# Fitting a nanobody to a hydrophobic patch with charged edges

The RQC P-site tRNA stabilizing factor from Eubacteriales presents a mixed surface at this site. A short helix and an adjoining loop expose methionine, leucine and proline, while neighbouring strands offer a glutamate and a lysine. A binder has to cover the nonpolar patch while accommodating polar groups that are otherwise well satisfied by water.

The target sequence is: MRLDRWLKVSRLIRRRPIATNMCWGGRVKLNDVPAKPSAQVKVGDVIEVNYGRRLLRVQVEMVQESMPPQLAPMMYKVLYEHREPEPLEFYD

The starting binder, a nanobody of 113 residues, is: EVQLVESGGGVVQPGGSLRLSCVASRIITLSDLMAWYRQTPGNQRDWLATINRAGITAYADSVKGRFTVSRDNAKNTVYLQMNSLRPEDTALYYCRDRERDYWGQGTLVTVSS

In silico complex, binder last:
Amino acid sequence: MRLDRWLKVSRLIRRRPIATNMCWGGRVKLNDVPAKPSAQVKVGDVIEVNYGRRLLRVQVEMVQESMPPQLAPMMYKVLYEHREPEPLEFYD
Amino acid sequence: EVQLVESGGGVVQPGGSLRLSCVASRIITLSDLMAWYRQTPGNQRDWLATINRAGITAYADSVKGRFTVSRDNAKNTVYLQMNSLRPEDTALYYCRDRERDYWGQGTLVTVSS
Repeated sequence: MRLDRWLKVSRLIRRRPIATNMCWGGRVKLNDVPAKPSAQVKVGDVIEVNYGRRLLRVQVEMVQESMPPQLAPMMYKVLYEHREPEPLEFYD
Repeated sequence: EVQLVESGGGVVQPGGSLRLSCVASRIITLSDLMAWYRQTPGNQRDWLATINRAGITAYADSVKGRFTVSRDNAKNTVYLQMNSLRPEDTALYYCRDRERDYWGQGTLVTVSS
């Protein structure tokens, strides 16, 4: 399965075009290498997604063409997550 | 210790049916995400079906329409109803508690040609 499609089905990136752009933008690594959106995903792969203020590293547990949103979290195991605090100016 | 115990495996003819059970052996509530997998020698465990506490299910394409996962929360039991069995369904079948990352020991299903 293509990396950009897997990211959409797993709900880690909700829209396919955003997943594609993030791959080309170097924000997605597959097994520690920045990956093209067409890169093939298999069970056991490690995927790292840089959302900007949030960094998420997961191991692929499942490759499926579709998954209900409520069950999507079972497609991966979270290995690491870092989230930056919200800017203080947000409360002005 | 929590143990998941699968049962109901056996030998069946092609086209036959089996119902597998997975029971927690201790006083514990089943997790929200419970799943069935199978494994053939030399291969990774293949996901088959998942069910959450609300009864939302998903199936692998290879078993969709033939297999049905269900749960009885009062009995701490998950079931896998397998219909229209094929020789390629021959495998060791495992129950998994996804949230606790527990696996059962497996129950063998053999579909004889």

Residues are numbered sequentially along each chain, without an antibody numbering scheme. Every structure here, like every gain, loss or lack of change in binding, is computed rather than measured.

At the outset, the binder's three complementarity-determining loops divide the site. CDR1 and CDR2 meet the target's nonpolar stretch from Met67 to Met74, and CDR3 faces its Glu61 and Lys77. The binder's framework residue Trp47 lies against target Met62, Gln64, Met67 and Met74. Each variant is built on the running best, initially the starting design, and compared with it.

## R96I+R98S

Two CDR3 arginines become isoleucine and serine. Both form salt bridges with target Glu61, and binder Arg98 also hydrogen-bonds to the backbone of target Pro73 and Tyr76 while resting on Met74.

Under R96I+R98S, predicted affinity for the target goes down. The variant cannot be placed reliably on the target, but removing both positive partners of Glu61 is a plausible cause.

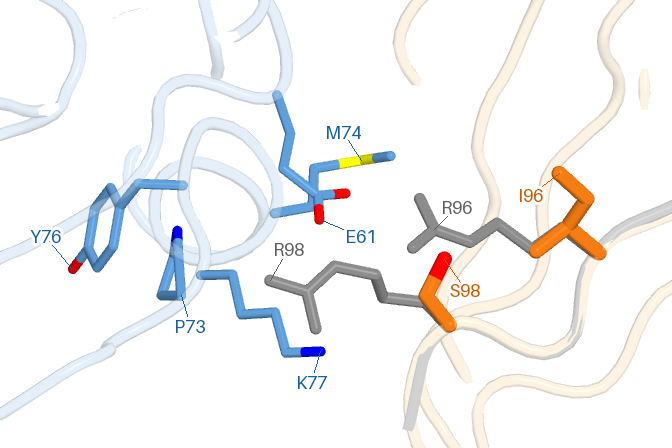
R96I+R98S is laid onto the earlier design's pose, with old side chains in gray, new ones in orange, and target residues including Glu61, Pro73 and Tyr76 in blue. Each close-up shows one of several predicted models, with close polar atoms joined by dashes; some don't hold up in repeat predictions, and the text doesn't count them.

## A35R

Ala35 in CDR1, which only grazes target Met74, becomes arginine. Engineered into the running best, A35R is predicted to loosen binding. No dependable geometry emerges, though a long, charged side chain probably fits poorly in a space suited to a methyl group.

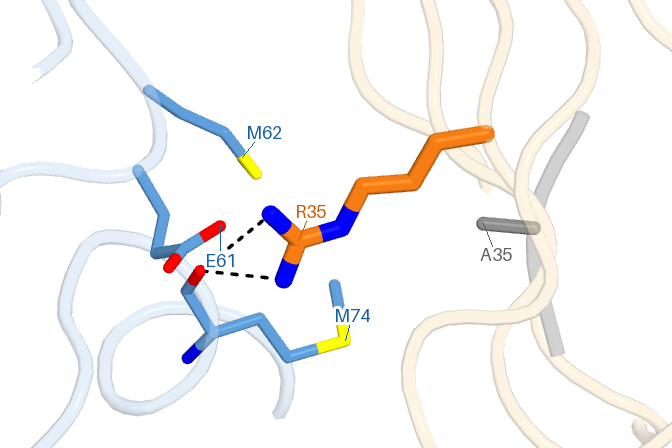
A35R is shown with target Glu61, Met62 and Met74.

## N52L+R98F

Leucine replaces CDR2 Asn52, which lies against target Leu71. Phenylalanine replaces binder Arg98, the partner of target Glu61, Pro73, Met74 and Tyr76.

With N52L+R98F introduced, computed affinity falls, and the new contacts are uncertain. A phenyl ring cannot donate arginine's hydrogen bonds, which may explain the loss, although either substitution could be responsible.

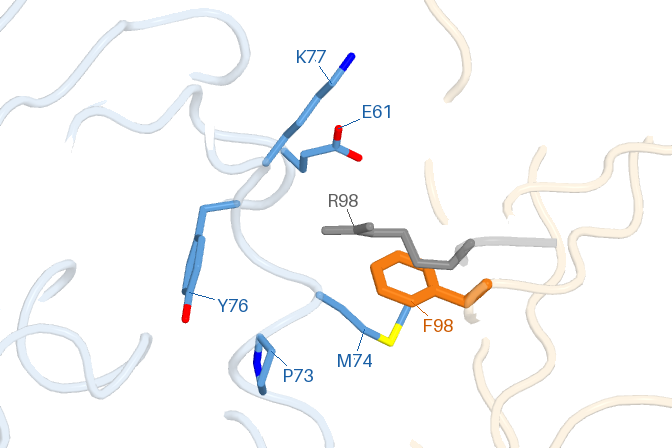
R98F is shown with target Glu61, Pro73, Met74 and Tyr76.

## A58L

Ala58 in CDR2 touches target Met67, and leucine enlarges it without adding polarity. The predicted verdict is that A58L destabilizes binding. The bound arrangement is unresolved, but the target's loop may lie too close to admit a larger side chain.

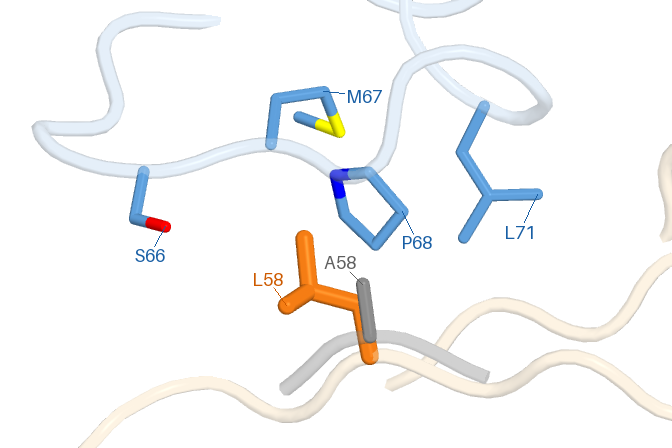
A58L appears beside target Ser66, Met67, Pro68 and Leu71.

## I56F

Ile56 in CDR2, which nestles against target Pro68, Gln70 and Leu71, becomes phenylalanine. Under I56F, modelled affinity goes down. No trustworthy pose shows where the ring lies. Since both residues are hydrophobic, size or shape is the likelier difficulty.

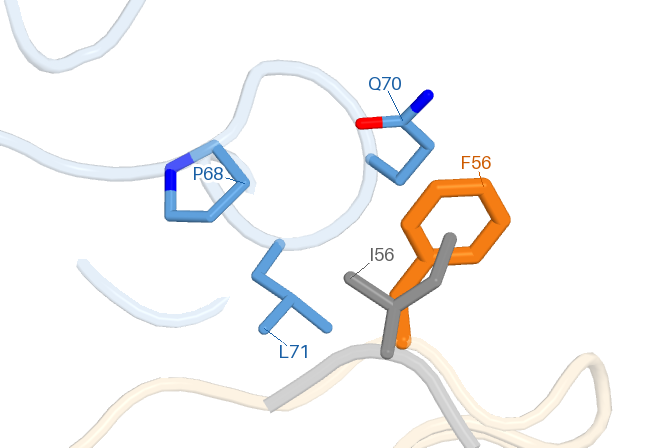
I56F appears beside target Pro68, Gln70 and Leu71.

## I56D+R98I

Aspartate replaces binder Ile56, which contacts target Pro68, Gln70 and Leu71. Isoleucine replaces binder Arg98, which links target Glu61 with the backbone of Pro73 and Tyr76.

Built into the running best, the pair is expected to loosen binding. The complex is poorly defined, and either change could cost something: one puts charge on a largely nonpolar surface, and the other removes a hydrogen-bond donor.

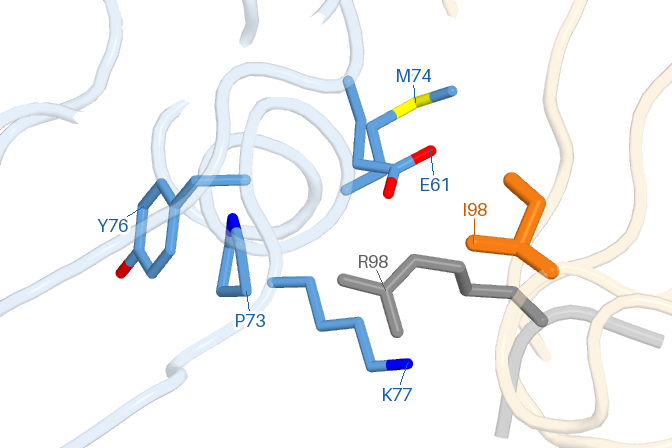
R98I is drawn with target Glu61, Pro73, Met74 and Tyr76.

## L33N

Leu33 in CDR1 rests on target Met74, and asparagine offers a similar outline with a polar end. With L33N introduced, predicted affinity falls. Its contacts cannot be assigned, but an amide is presumably a poor exchange for hydrocarbon next to methionine.

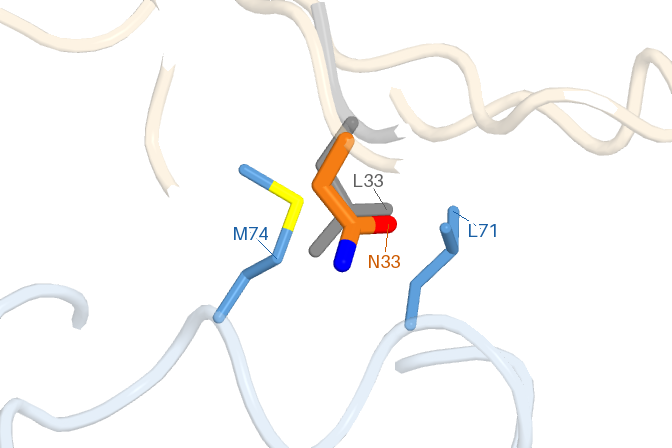
L33N is drawn with target Leu71 and Met74.

## A35V+R98H

Binder Ala35, at the fringe of target Met74, becomes valine. Binder Arg98, which engages target Glu61, Pro73, Met74 and Tyr76, becomes histidine. The computed verdict is roughly neutral for binding, so the starting design remains the running best.

Val35 now presses on target Met74. His98 keeps the backbone hydrogen bonds and the Met74 contact but lacks the salt bridge. Elsewhere, binder Leu33 gains target Pro73, and binder Ile56 loses target Pro68. The backbone bonds may be what chiefly sustains position 98, although valine could be offsetting a loss.

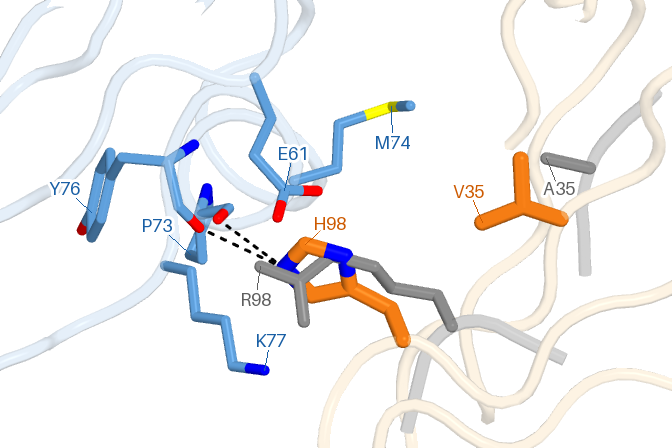
A35V+R98H is shown with target Glu61, Pro73, Met74 and Tyr76.

## T29V+L33M

In CDR1, valine replaces Thr29, which has no lasting contact with the target, and methionine replaces Leu33, which touches target Met74. Under T29V+L33M, predicted affinity goes up, and this variant becomes the running best.

Met33 spreads over target Leu71, Pro73 and Met74, while Val29 still makes no steady contact. Methionine's flexible, unbranched chain plausibly follows the helix surface better, but the two substitutions are never tested apart.

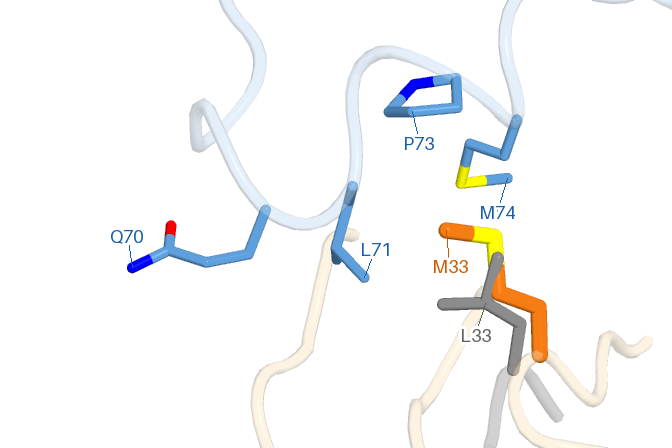
L33M is shown with target Gln70, Leu71, Pro73 and Met74.

## R96G

Glycine removes the side chain of binder Arg96, which pairs with target Glu61. Engineered into the running best, R96G loosens modelled binding. No clear pose results. The missing salt bridge is the simplest explanation, and added backbone freedom may contribute.

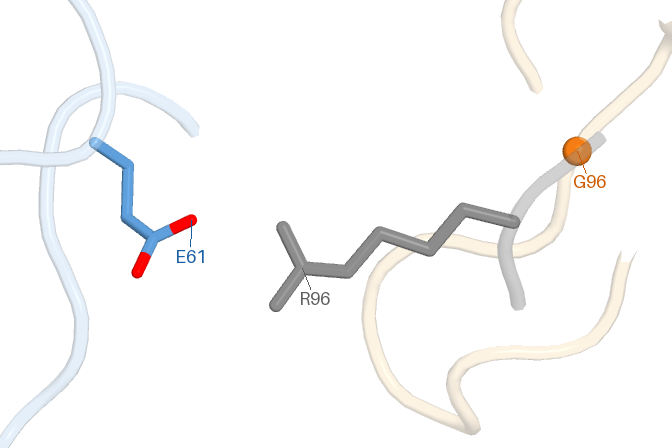
R96G appears beside target Glu61.

## R98E

Binder Arg98 becomes glutamate. In the running best, this arginine still touches target Met74 and bonds to the backbone of Pro73 and Tyr76, though it no longer bridges to Glu61.

With R98E introduced, computed affinity falls sharply. The placement is uncertain, but a carboxylate cannot donate to backbone carbonyls and would probably be repelled by target Glu61.

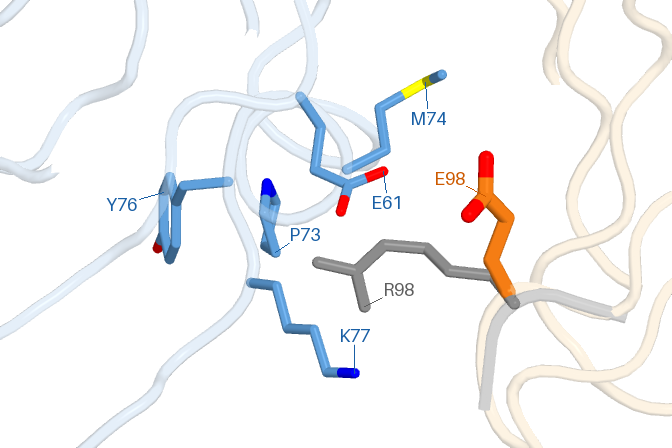
R98E is laid onto the earlier design's pose beside target Glu61, Pro73, Met74 and Tyr76.

## T57N+A58N

Two CDR2 neighbours become asparagine. Thr57 only brushes target Pro68 and Leu71, while Ala58 sits against target Met67 and Pro68. The pair is predicted to be destabilizing for binding.

Asn57 remains peripheral, and Asn58 keeps the packing while adding a hydrogen bond to the backbone of target Ser66. These contacts do not explain the loss; stripping water from an amide may cost more than the new bond returns.

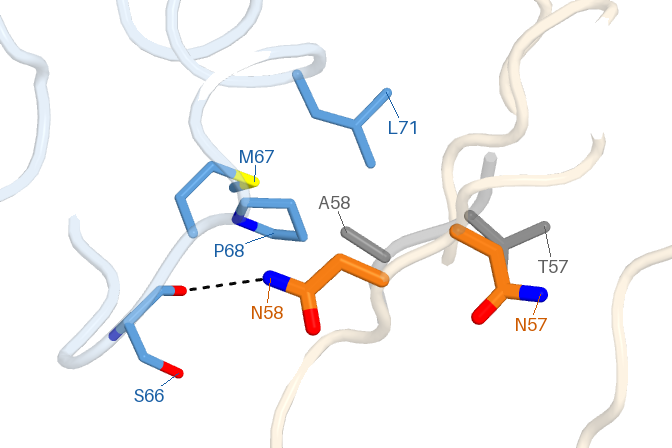
T57N+A58N is drawn with target Ser66, Met67, Pro68 and Leu71.

## R98K

Lysine replaces binder Arg98, which contacts target Met74 and the backbone of Pro73 and Tyr76. Under R98K, predicted affinity goes up greatly. The running best now carries T29V+L33M+R98K.

Lys98 retains those contacts and restores the salt bridge with target Glu61. Its compact ammonium group seems to suit this cluster of oxygen atoms better than arginine's broad, flat guanidinium, although the charge is the same.

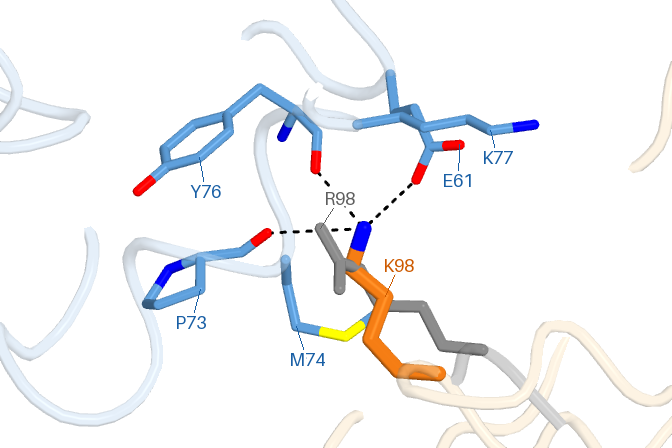
R98K is drawn with target Glu61, Pro73, Met74 and Tyr76.

## A35F

Binder Ala35, still scarcely in contact with target Met74, becomes phenylalanine. Placed in the running best, A35F is predicted to loosen binding severely.

The ring does lie against target Met74, but binder Trp47 loses its contact with target Met67. The added bulk probably disturbs the surrounding fit, in keeping with the predicted penalty for arginine here and the apparent tolerance of the smaller valine.

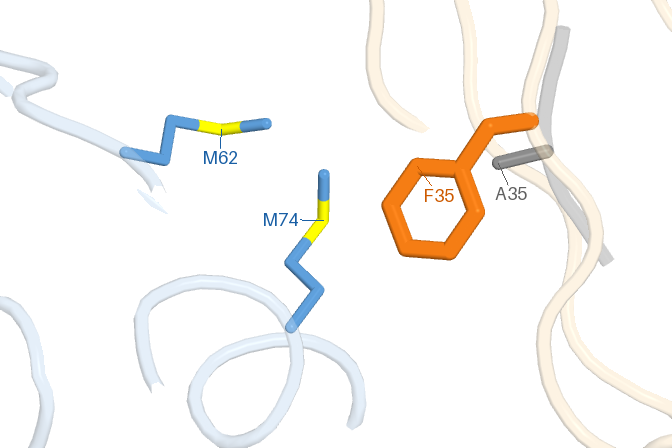
A35F appears beside target Met62 and Met74.

## D101Q

Asp101 in CDR3 becomes glutamine. It forms a salt bridge with target Lys77 in the starting design but hardly reaches that residue in the running best. With D101Q introduced, modelled affinity falls.

Gln101 both hydrogen-bonds to target Lys77 and lies against it, so the contacts leave the decline unexplained. Aspartate's charge may help at a distance or support the shape of CDR3.

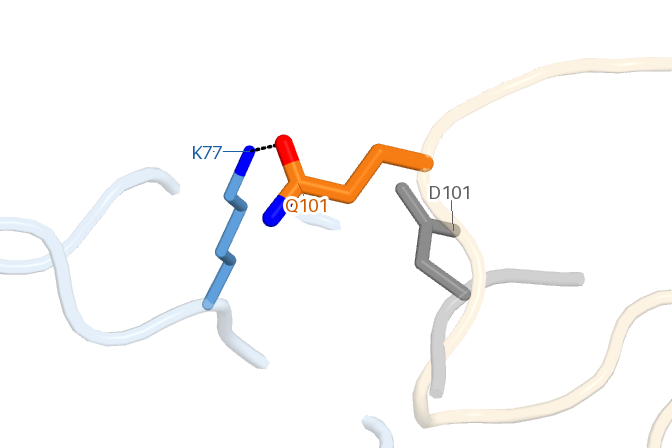
D101Q appears beside target Lys77.

## I56L+A58Y

Leucine replaces binder Ile56, which covers target Pro68, Gln70 and Leu71. Tyrosine replaces binder Ala58, which now rests on target Pro68 alone. The computed verdict is that the pair destabilizes binding.

Tyr58 hydrogen-bonds to the backbone and side chain of target Ser66 and lies along Ser66, Met67 and Pro68, while binder Asp101 regains its salt bridge with target Lys77. However, Leu56 lacks the contact with target Pro68, and binder Trp47 loses target Met67. The original nonpolar fit may be worth more than the added polar bonds.

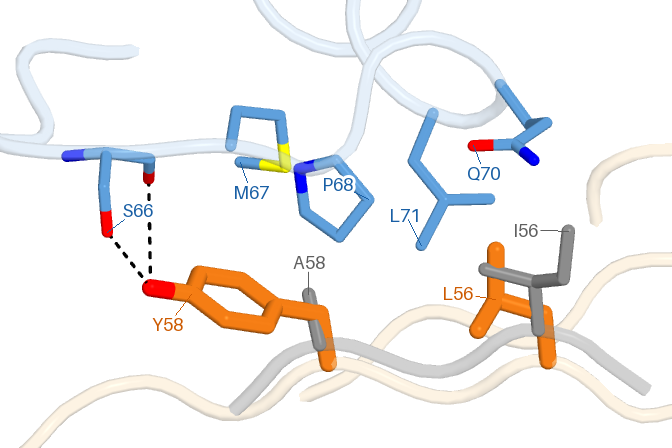
I56L+A58Y is shown with target Ser66, Met67, Pro68, Gln70 and Leu71.

## M33F+K98N

Phenylalanine replaces binder Met33, which spans target Leu71, Pro73 and Met74. Asparagine replaces binder Lys98, which engages target Glu61, Met74 and the backbone of Pro73 and Tyr76.

Under M33F+K98N, predicted affinity goes down steeply, and no reliable complex emerges. A rigid ring may follow the helix poorly, and asparagine lacks lysine's reach and charge, but their effects cannot be separated.

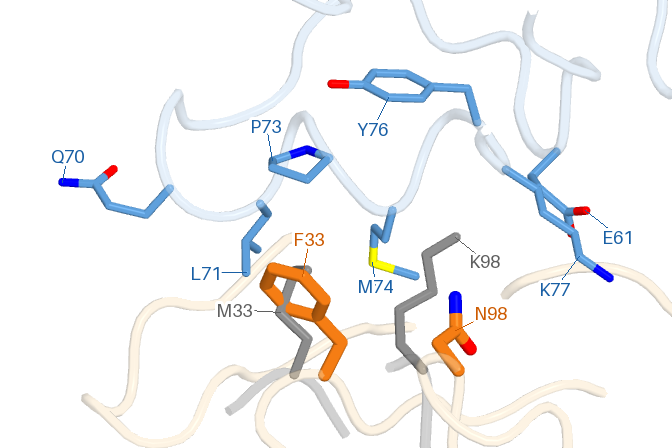
M33F+K98N is shown with target Glu61, Leu71, Pro73, Met74 and Tyr76.

## R96N

Binder Arg96, salt-bridged to target Glu61, becomes asparagine. Engineered into the running best, R96N is expected to loosen binding greatly.

Asn96 makes no persistent contact with the target. Binder Lys98 also loses its hydrogen bonds to the backbone of target Pro73 and Tyr76, although binder Trp47 picks up target Met74. Arg96 therefore appears both to supply a salt bridge and to help hold its CDR3 neighbour in place.

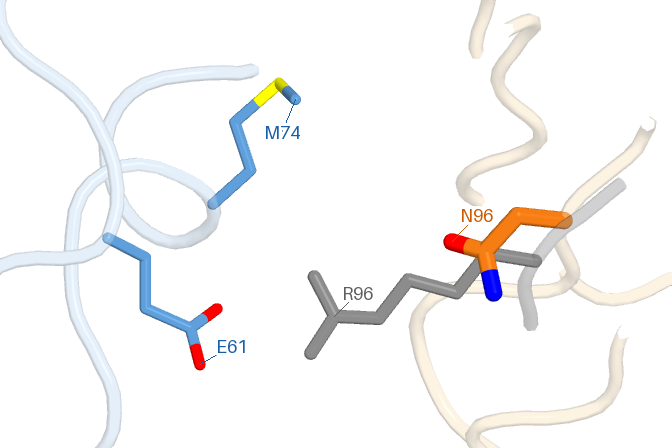
R96N is drawn with target Glu61 and Met74.

## The resulting design

The overall best design carries T29V+L33M+R98K. It is predicted to bind far better than the starting nanobody, and its interface is modelled with moderate confidence.

Its sequence is: EVQLVESGGGVVQPGGSLRLSCVASRIIVLSDMMAWYRQTPGNQRDWLATINRAGITAYADSVKGRFTVSRDNAKNTVYLQMNSLRPEDTALYYCRDKERDYWGQGTLVTVSS

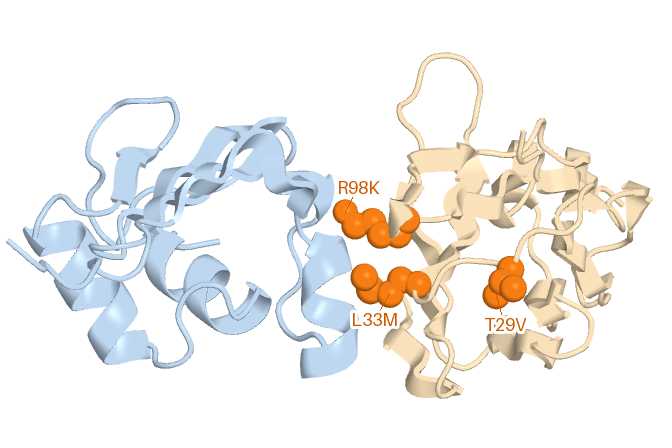
The whole final complex shows the target in pale blue and the binder in pale orange, with the side chains of T29V+L33M+R98K as orange spheres.

## What this target asks of a binder

At the polar edge, the predictions favor two positive CDR3 side chains directed at target Glu61. Binder position 96 prefers arginine, since every variant replacing it fares worse. Position 98 prefers lysine, which joins the salt bridge while donating hydrogen bonds to the backbone of target Pro73 and Tyr76. An acid there is strongly disfavored, and variants carrying short polar or nonpolar residues also lose ground, though always alongside another substitution. At binder position 101, aspartate is preferred to glutamine.

Over the nonpolar patch, the predictions favor a close, adaptable fit. Binder Met33, introduced together with Val29, covers target Leu71, Pro73 and Met74, and binder Ile56 fits against target Pro68, Gln70 and Leu71. The binder's Trp47, Thr50 and Asn52 complete the surface, although none is varied alone.

The predictions argue against polar replacements at binder positions 33 and 56, and against an aromatic ring at 56. They also favor keeping positions 35 and 58 small: variants with bulky residues there are computed to bind more weakly even when they gain contacts.